Target, the ChsH2 C-terminal OB-fold domain-containing protein from Alphaproteobacteria (possibly one domain of it): MTETVTPVRNRLNEAFWEGAERGQLVLPHCHDSGRAFWPPSPISPFTGGAVDWRQCDPAGRVESLIVYRRAFQQSFAHLIPYGIALVALDAGLRLMVHVENPDDAGAPCVGAAVTVGFRAILPDSMPLPVISNPI

Starting design, a 63-residue minibinder: GKGDIDEFIENPPPWLDKPPEYAPYNYLLFESSDGRKYYFKVVDNRLVEISEKEFREIERRAQ

Structure prediction before any mutation:
């Protein structure tokens, strides 16, 4: 059996993954305050009001970073070393994203300005939110 | 600080429903928001801080 990593996709987060398919960072926002939030909820965690799913500016900075030297999931074994970064988006939300090639020269480090993109890191998988070396 | 790593455990990436399990013999590097680096190995399903020297020894053996 081929092991694959499939995002948990449900009615609460479907808009995020639909955005990912388009290469767009789409996040839930509190209608009344305009604040983005994660995880998704049918009502605002700030006001109890309506939620708007809309595109968010993908620019941010790396706040912290973890680098895996052994894959804790077999499907990621060919990607080591790889990382997960906590990115503080300019919009004020913190989001966990995949880091490609964290040992490469010029790889994003804590404090780096980055842009969250989307790439299919695994074959035939949904694009994941990623950051990588600037080009 | 070192304790900031707990945020990654408690708040998994959007493609996972729950935090990753620690497997035996895992080892990892964590860079906290102040730029300090911390090195860990997994012992009995817990992260144990280790020296950079021990981390590099584990890395060498894993290669």

The site centred on the target strand from Glu63 to Tyr68, which paired with the binder's first strand and led into a loop carrying Arg69, Arg70 and Phe72. The binder's first helix and the following loop covered a largely hydrophobic surface around target Leu86, Met96 and Val97. All structures and binding changes here were computed, and none was checked by experiment. Each design was made from the best so far, called the reference, and compared with it.

The first edit was binder Phe30 to Trp, at a strand position resting on target Ser64, Leu65 and Ile66. The design was predicted to bind more weakly. It could not be placed reliably on the target, perhaps because the indole was too bulky for that spot.

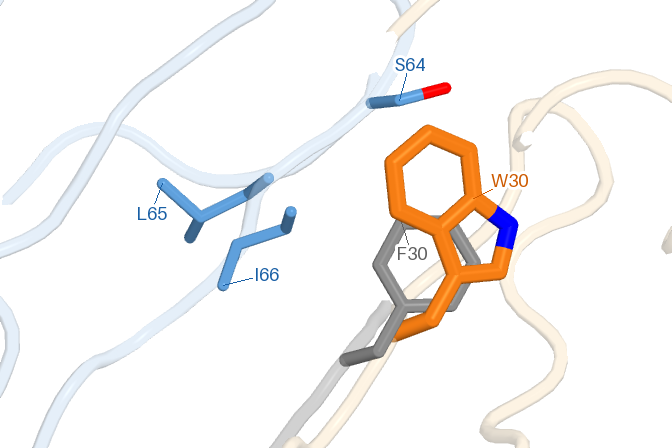
Phe30 to Trp beside target Ser64, Leu65 and Ile66, with the old side chain gray, the new one orange and target residues blue. Each close-up shows one of several predicted models, with close polar atoms joined by dashes; only those that persist from model to model count as bonds in the text.

Binder Trp15 to Val changed a loop residue nestled among target Pro7, Trp17, Val97, His98, Leu128 and Pro129. It came out behind in the prediction, with no dependable bound structure. Valine probably left much of that pocket empty.

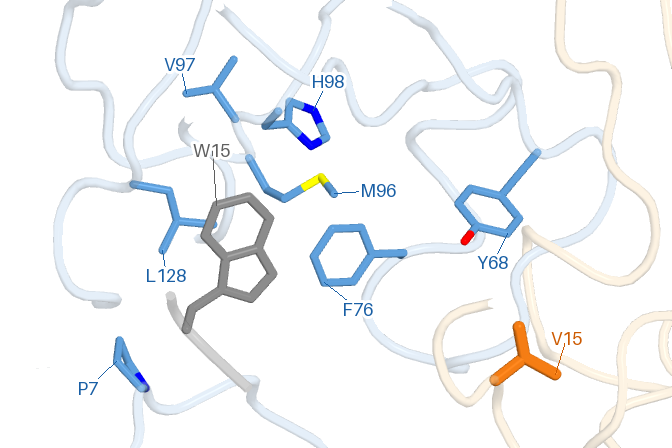
Trp15 to Val, laid onto the reference pose, with target Pro7, Val97, His98 and Leu128.

Trp15 to Ile replaced the same pocket residue and was predicted to bind worse. The binding mode was again uncertain, suggesting that one more carbon could not stand in for a broad, flat ring.

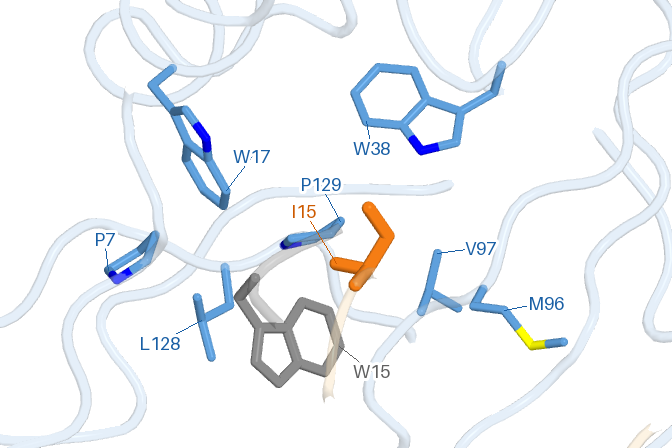
Trp15 to Ile, laid onto the reference pose, with target Trp17, Trp38, Val97 and Pro129.

Binder Phe8 to Leu altered a helix residue that touched target Ser64 through Ile66, Ile84 through Leu86, and Met96. Predicted binding was weaker, and no convincing complex emerged. Leucine may be too small to bridge these strands.

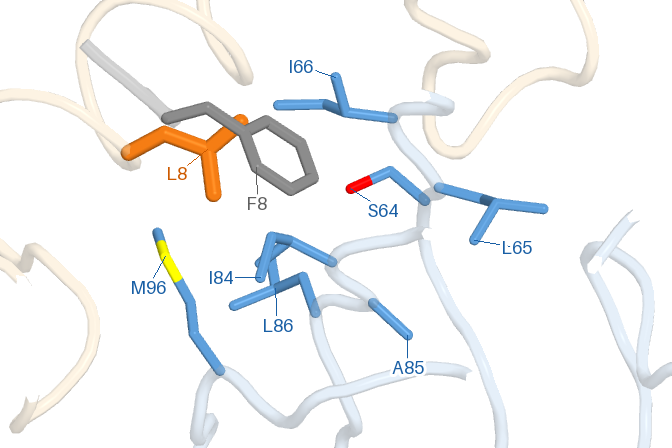
Phe8 to Leu among target Ile66, Ile84, Leu86 and Met96.

Binder Trp15 to Gln returned to the pocket lined by target Val97, His98 and Leu128. This design fell behind in the prediction, and its placement was unresolved. Glutamine can donate a hydrogen bond as tryptophan does, so the likely shortfall in all three replacements was aromatic bulk.

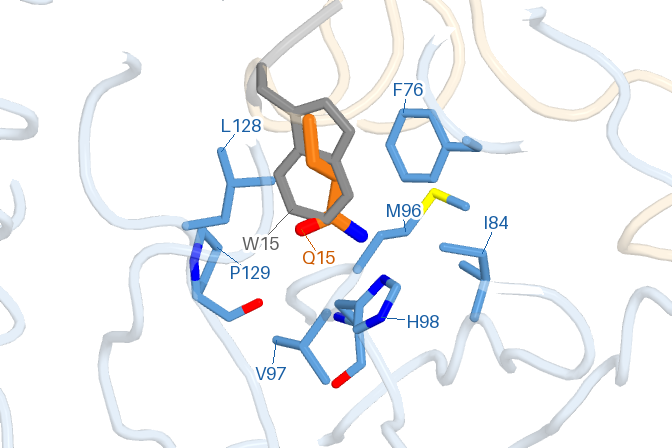
Trp15 to Gln near target Phe76, Val97, His98 and Leu128.

Next came binder Glu31 to Phe. The glutamate lay against target Val110 and made a backbone hydrogen bond with Leu65. The design was predicted to bind more tightly and became the reference. Phe31 kept that bond and settled against target Leu65 and Val67, a nonpolar patch that presumably suited a ring better than a carboxylate.

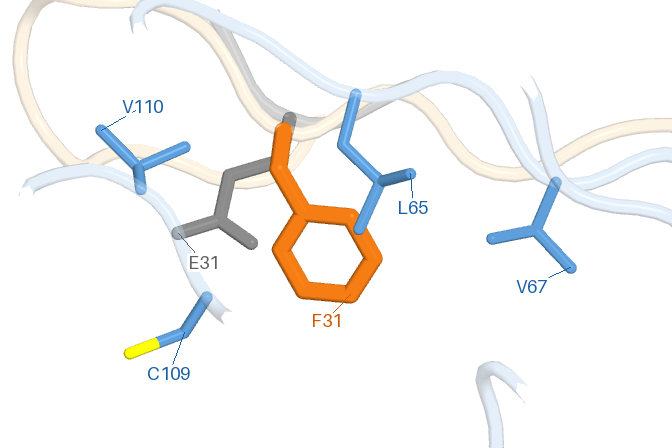
Glu31 to Phe with target Leu65, Val67, Cys109 and Val110.

Binder Phe31 to Gln then replaced the ring lying on target Leu65 and Val67. It was predicted to bind worse, so Phe31 stayed. Glutamine held the backbone bond but touched target Val110, as glutamate had. The benefit of phenylalanine therefore seemed to involve hydrophobic contact, beyond simply removing a charge.

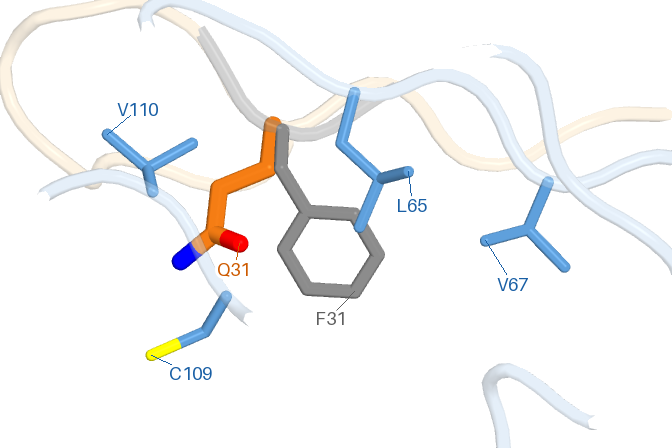
Phe31 to Gln with target Leu65, Val67, Cys109 and Val110.

Binder Tyr27 to Glu changed a strand residue that leaned on target Arg69 and Arg70. The prediction put it behind the reference. Glu27 touched target Phe72 and formed no salt bridge with either arginine. The backbone bond to target Val67 also moved from binder Leu29 to Phe30, suggesting that the strand pairing had slipped.

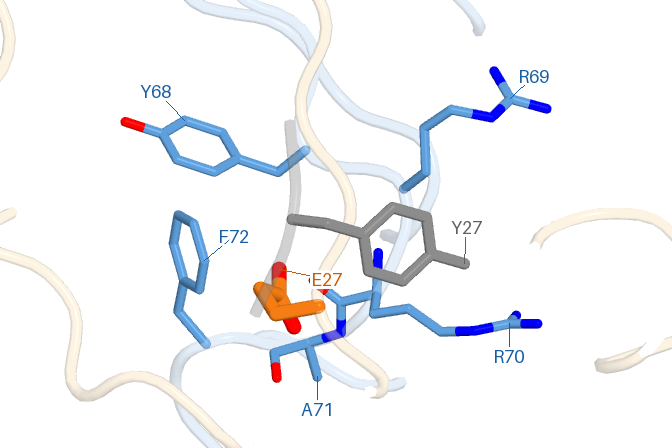
Tyr27 to Glu beside target Arg69, Arg70 and Phe72.

Binder Phe8 to Trp revisited the helix position seated among target Ile66, Ile84, Leu86 and Met96. It was predicted to bind more weakly and gave no trustworthy bound arrangement. Taken with the leucine result, this pointed to a cavity sized for phenylalanine.

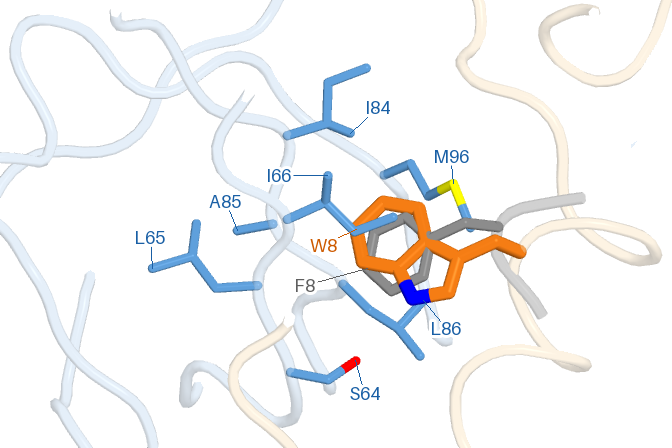
Phe8 to Trp among target Ile66, Ile84, Leu86 and Met96.

Binder Glu7 to Asp shortened a helix side chain that touched target Leu86 and Met96 and formed a salt bridge with Arg94. Predicted binding was about the same, and the reference stood. Asp7 kept the salt bridge and the Leu86 contact, which may explain the tolerance, although it sat near the like charge of target Glu63.

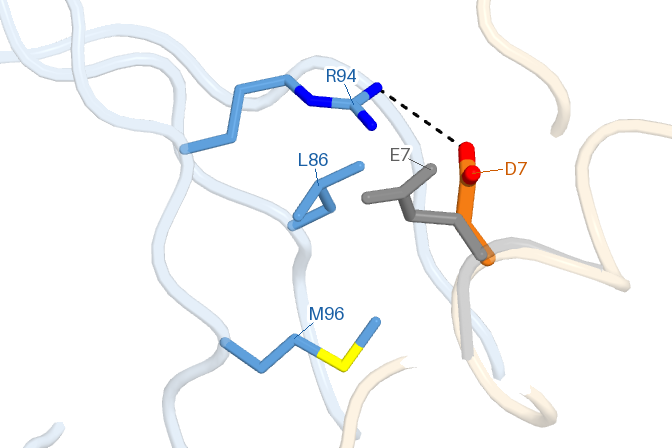
Glu7 to Asp with target Leu86, Arg94 and Met96.

Binder Tyr25 to Asp edited a loop residue that only grazed target Arg70. The design came out ahead in the prediction and was carried forward. Asp25 lay against Arg70 and formed a salt bridge with it, making charge pairing the likely reason. Binder Leu16 and Tyr22 also picked up contacts with target Phe72 and Tyr68, respectively.

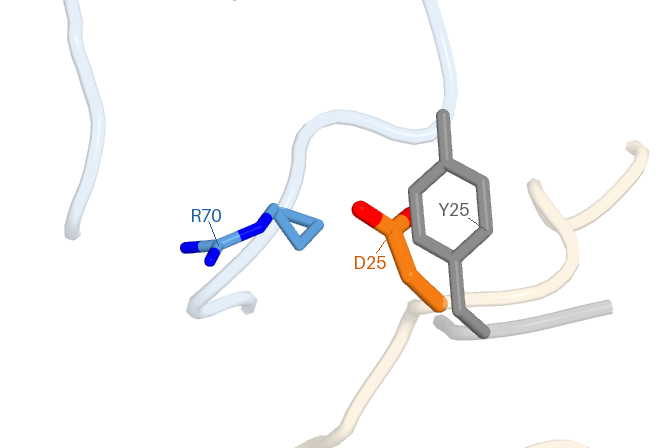
Tyr25 to Asp beside target Arg70.

Binder Asn26 to Asp changed the next loop residue, which touched target Arg70 and hydrogen-bonded to its backbone. This design was predicted to bind far more tightly and became the reference. Asp26 contacted both Arg69 and Arg70 and bonded to the backbone of each, although the Asp25 salt bridge was lost. A carboxylate can accept hydrogen bonds from consecutive backbone NH groups, which probably suited this positively charged loop.

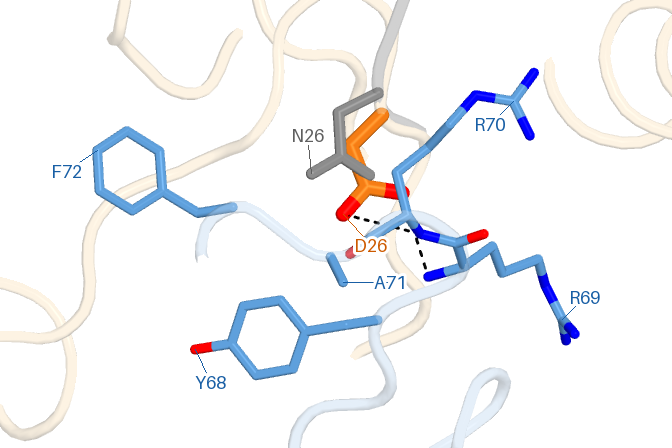
Asn26 to Asp against target Tyr68 through Phe72, including Arg69 and Arg70.

Binder Pro24 to Glu replaced a loop residue in marginal contact with target Arg70. It was predicted to bind worse. Glu24 found no steady partner, and the backbone bond between binder Trp15 and target Val8, gained with Asp26, disappeared. Proline may have helped hold the loop in shape.

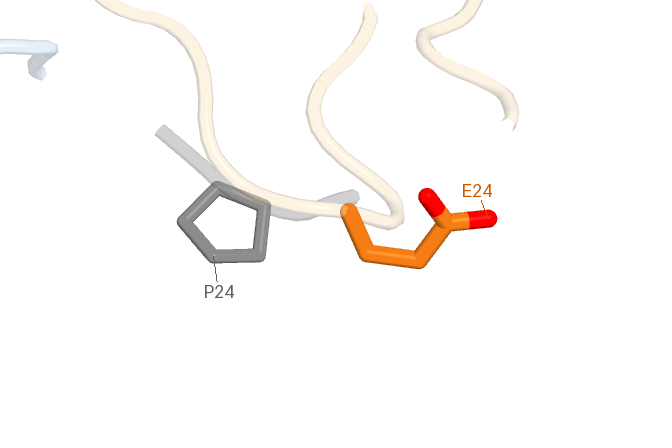
Pro24 to Glu, with no target residue close enough to draw.

Binder Ser32 to Asn altered a strand residue that just brushed target Glu63, Ser64 and Val110. The design came out level in the prediction and was not kept. Asn32 was equally peripheral, so this side chain probably contributed little.

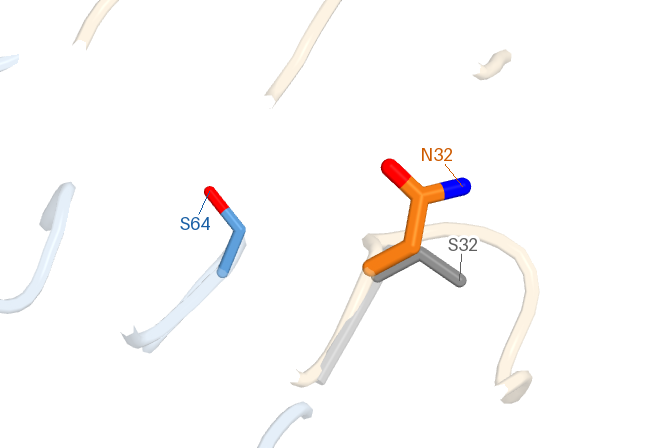
Ser32 to Asn near target Ser64.

Binder Phe30 to Leu exchanged the ring resting on target Ser64, Leu65 and Ile66. Predicted binding was essentially unchanged, and Phe30 stayed. Leucine only skimmed Leu65 and Ile66, while binder Phe8 gained contact with Leu65 and the Asp25 salt bridge returned, possibly compensating. The position seemed to tolerate shrinking better than growing.

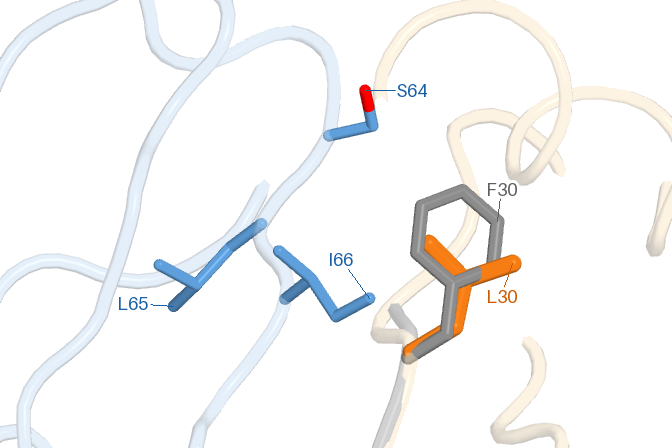
Phe30 to Leu beside target Ser64, Leu65 and Ile66.

Binder Pro12 to Trp changed a loop residue at the fringe of target Trp38 and Met96. It came out far behind in the prediction. Trp12 made no more contact than proline had, and binder Ile5, Glu7 and Phe8 lost contacts with target Ile66, Leu86 and Ala85, respectively. Losing the proline or adding the bulk may have disturbed how the helix sat.

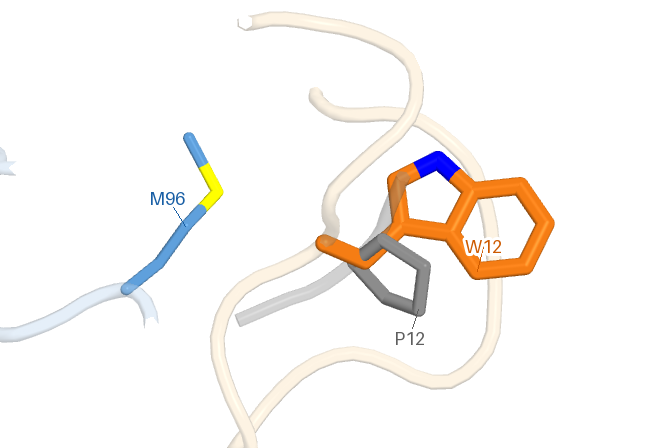
Pro12 to Trp near target Met96.

Binder Tyr27 to Val replaced a ring that, in this reference, lay against target Arg69. The design was predicted to bind far more weakly. Valine still touched Arg69, while binder Pro20, Glu21 and Ala23 each lost a target contact. The contacts do not fully explain so large a drop, but both replacements at position 27 suggested that tyrosine helped position the strand and the adjoining loop.

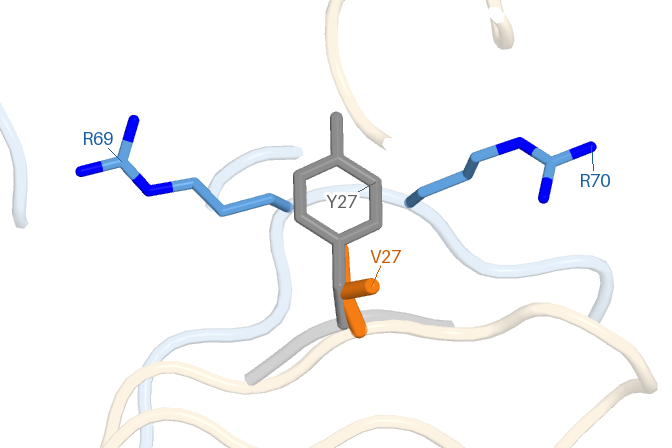
Tyr27 to Val beside target Arg69 and Arg70.

Binder Asp26 to Gln swapped the residue bonded to the backbones of target Arg69 and Arg70. It was predicted to bind worse. Gln26 kept bonds to both and touched target Tyr68 and Arg70, but binder Pro13 and Pro14 lost contacts farther away. Since asparagine and glutamine both trailed aspartate, negative charge probably mattered beyond the hydrogen bonds alone.

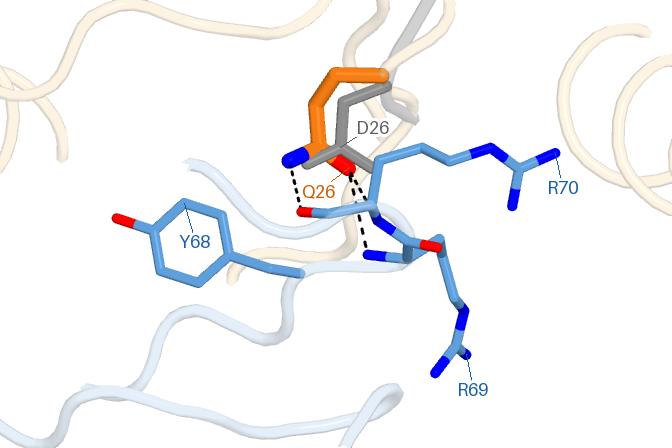
Asp26 to Gln with target Tyr68, Arg69 and Arg70.

The best design overall carried Glu31 to Phe, Tyr25 to Asp and Asn26 to Asp. It was predicted to bind far better than the start, with a confidently modelled interface.

Final design: GKGDIDEFIENPPPWLDKPPEYAPDDYLLFFSSDGRKYYFKVVDNRLVEISEKEFREIERRAQ

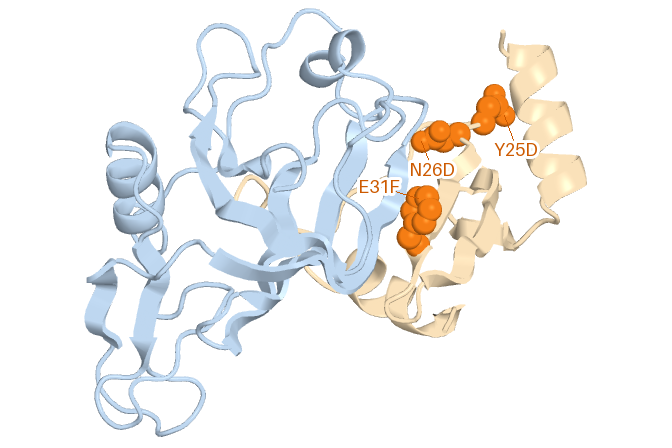
The whole final complex, with the target pale blue, the binder pale orange and side chains that differ from the start as orange spheres.

For this target, the predictions favored two closely fitted aromatic anchors on the binder: Phe8 among target Ile66, Ile84, Leu86 and Met96, and Trp15 in the pocket around Val97, His98 and Leu128. They also favored a paired binder strand with hydrophobic Phe31 over target Leu65, Phe or Leu at position 30, and Tyr27 against target Arg69. Near the target's arginine loop, they preferred aspartate at binder positions 25 and especially 26, while either acid served at position 7 opposite target Arg94. They disfavored resizing the anchors, tryptophan at position 30, polar residues at 31, and the replacements tried for binder Pro12, Pro24 and Tyr27. Added negative charge was favored only where it found a partner, as glutamate at 24 or 27 weakened predicted binding despite the nearby arginines.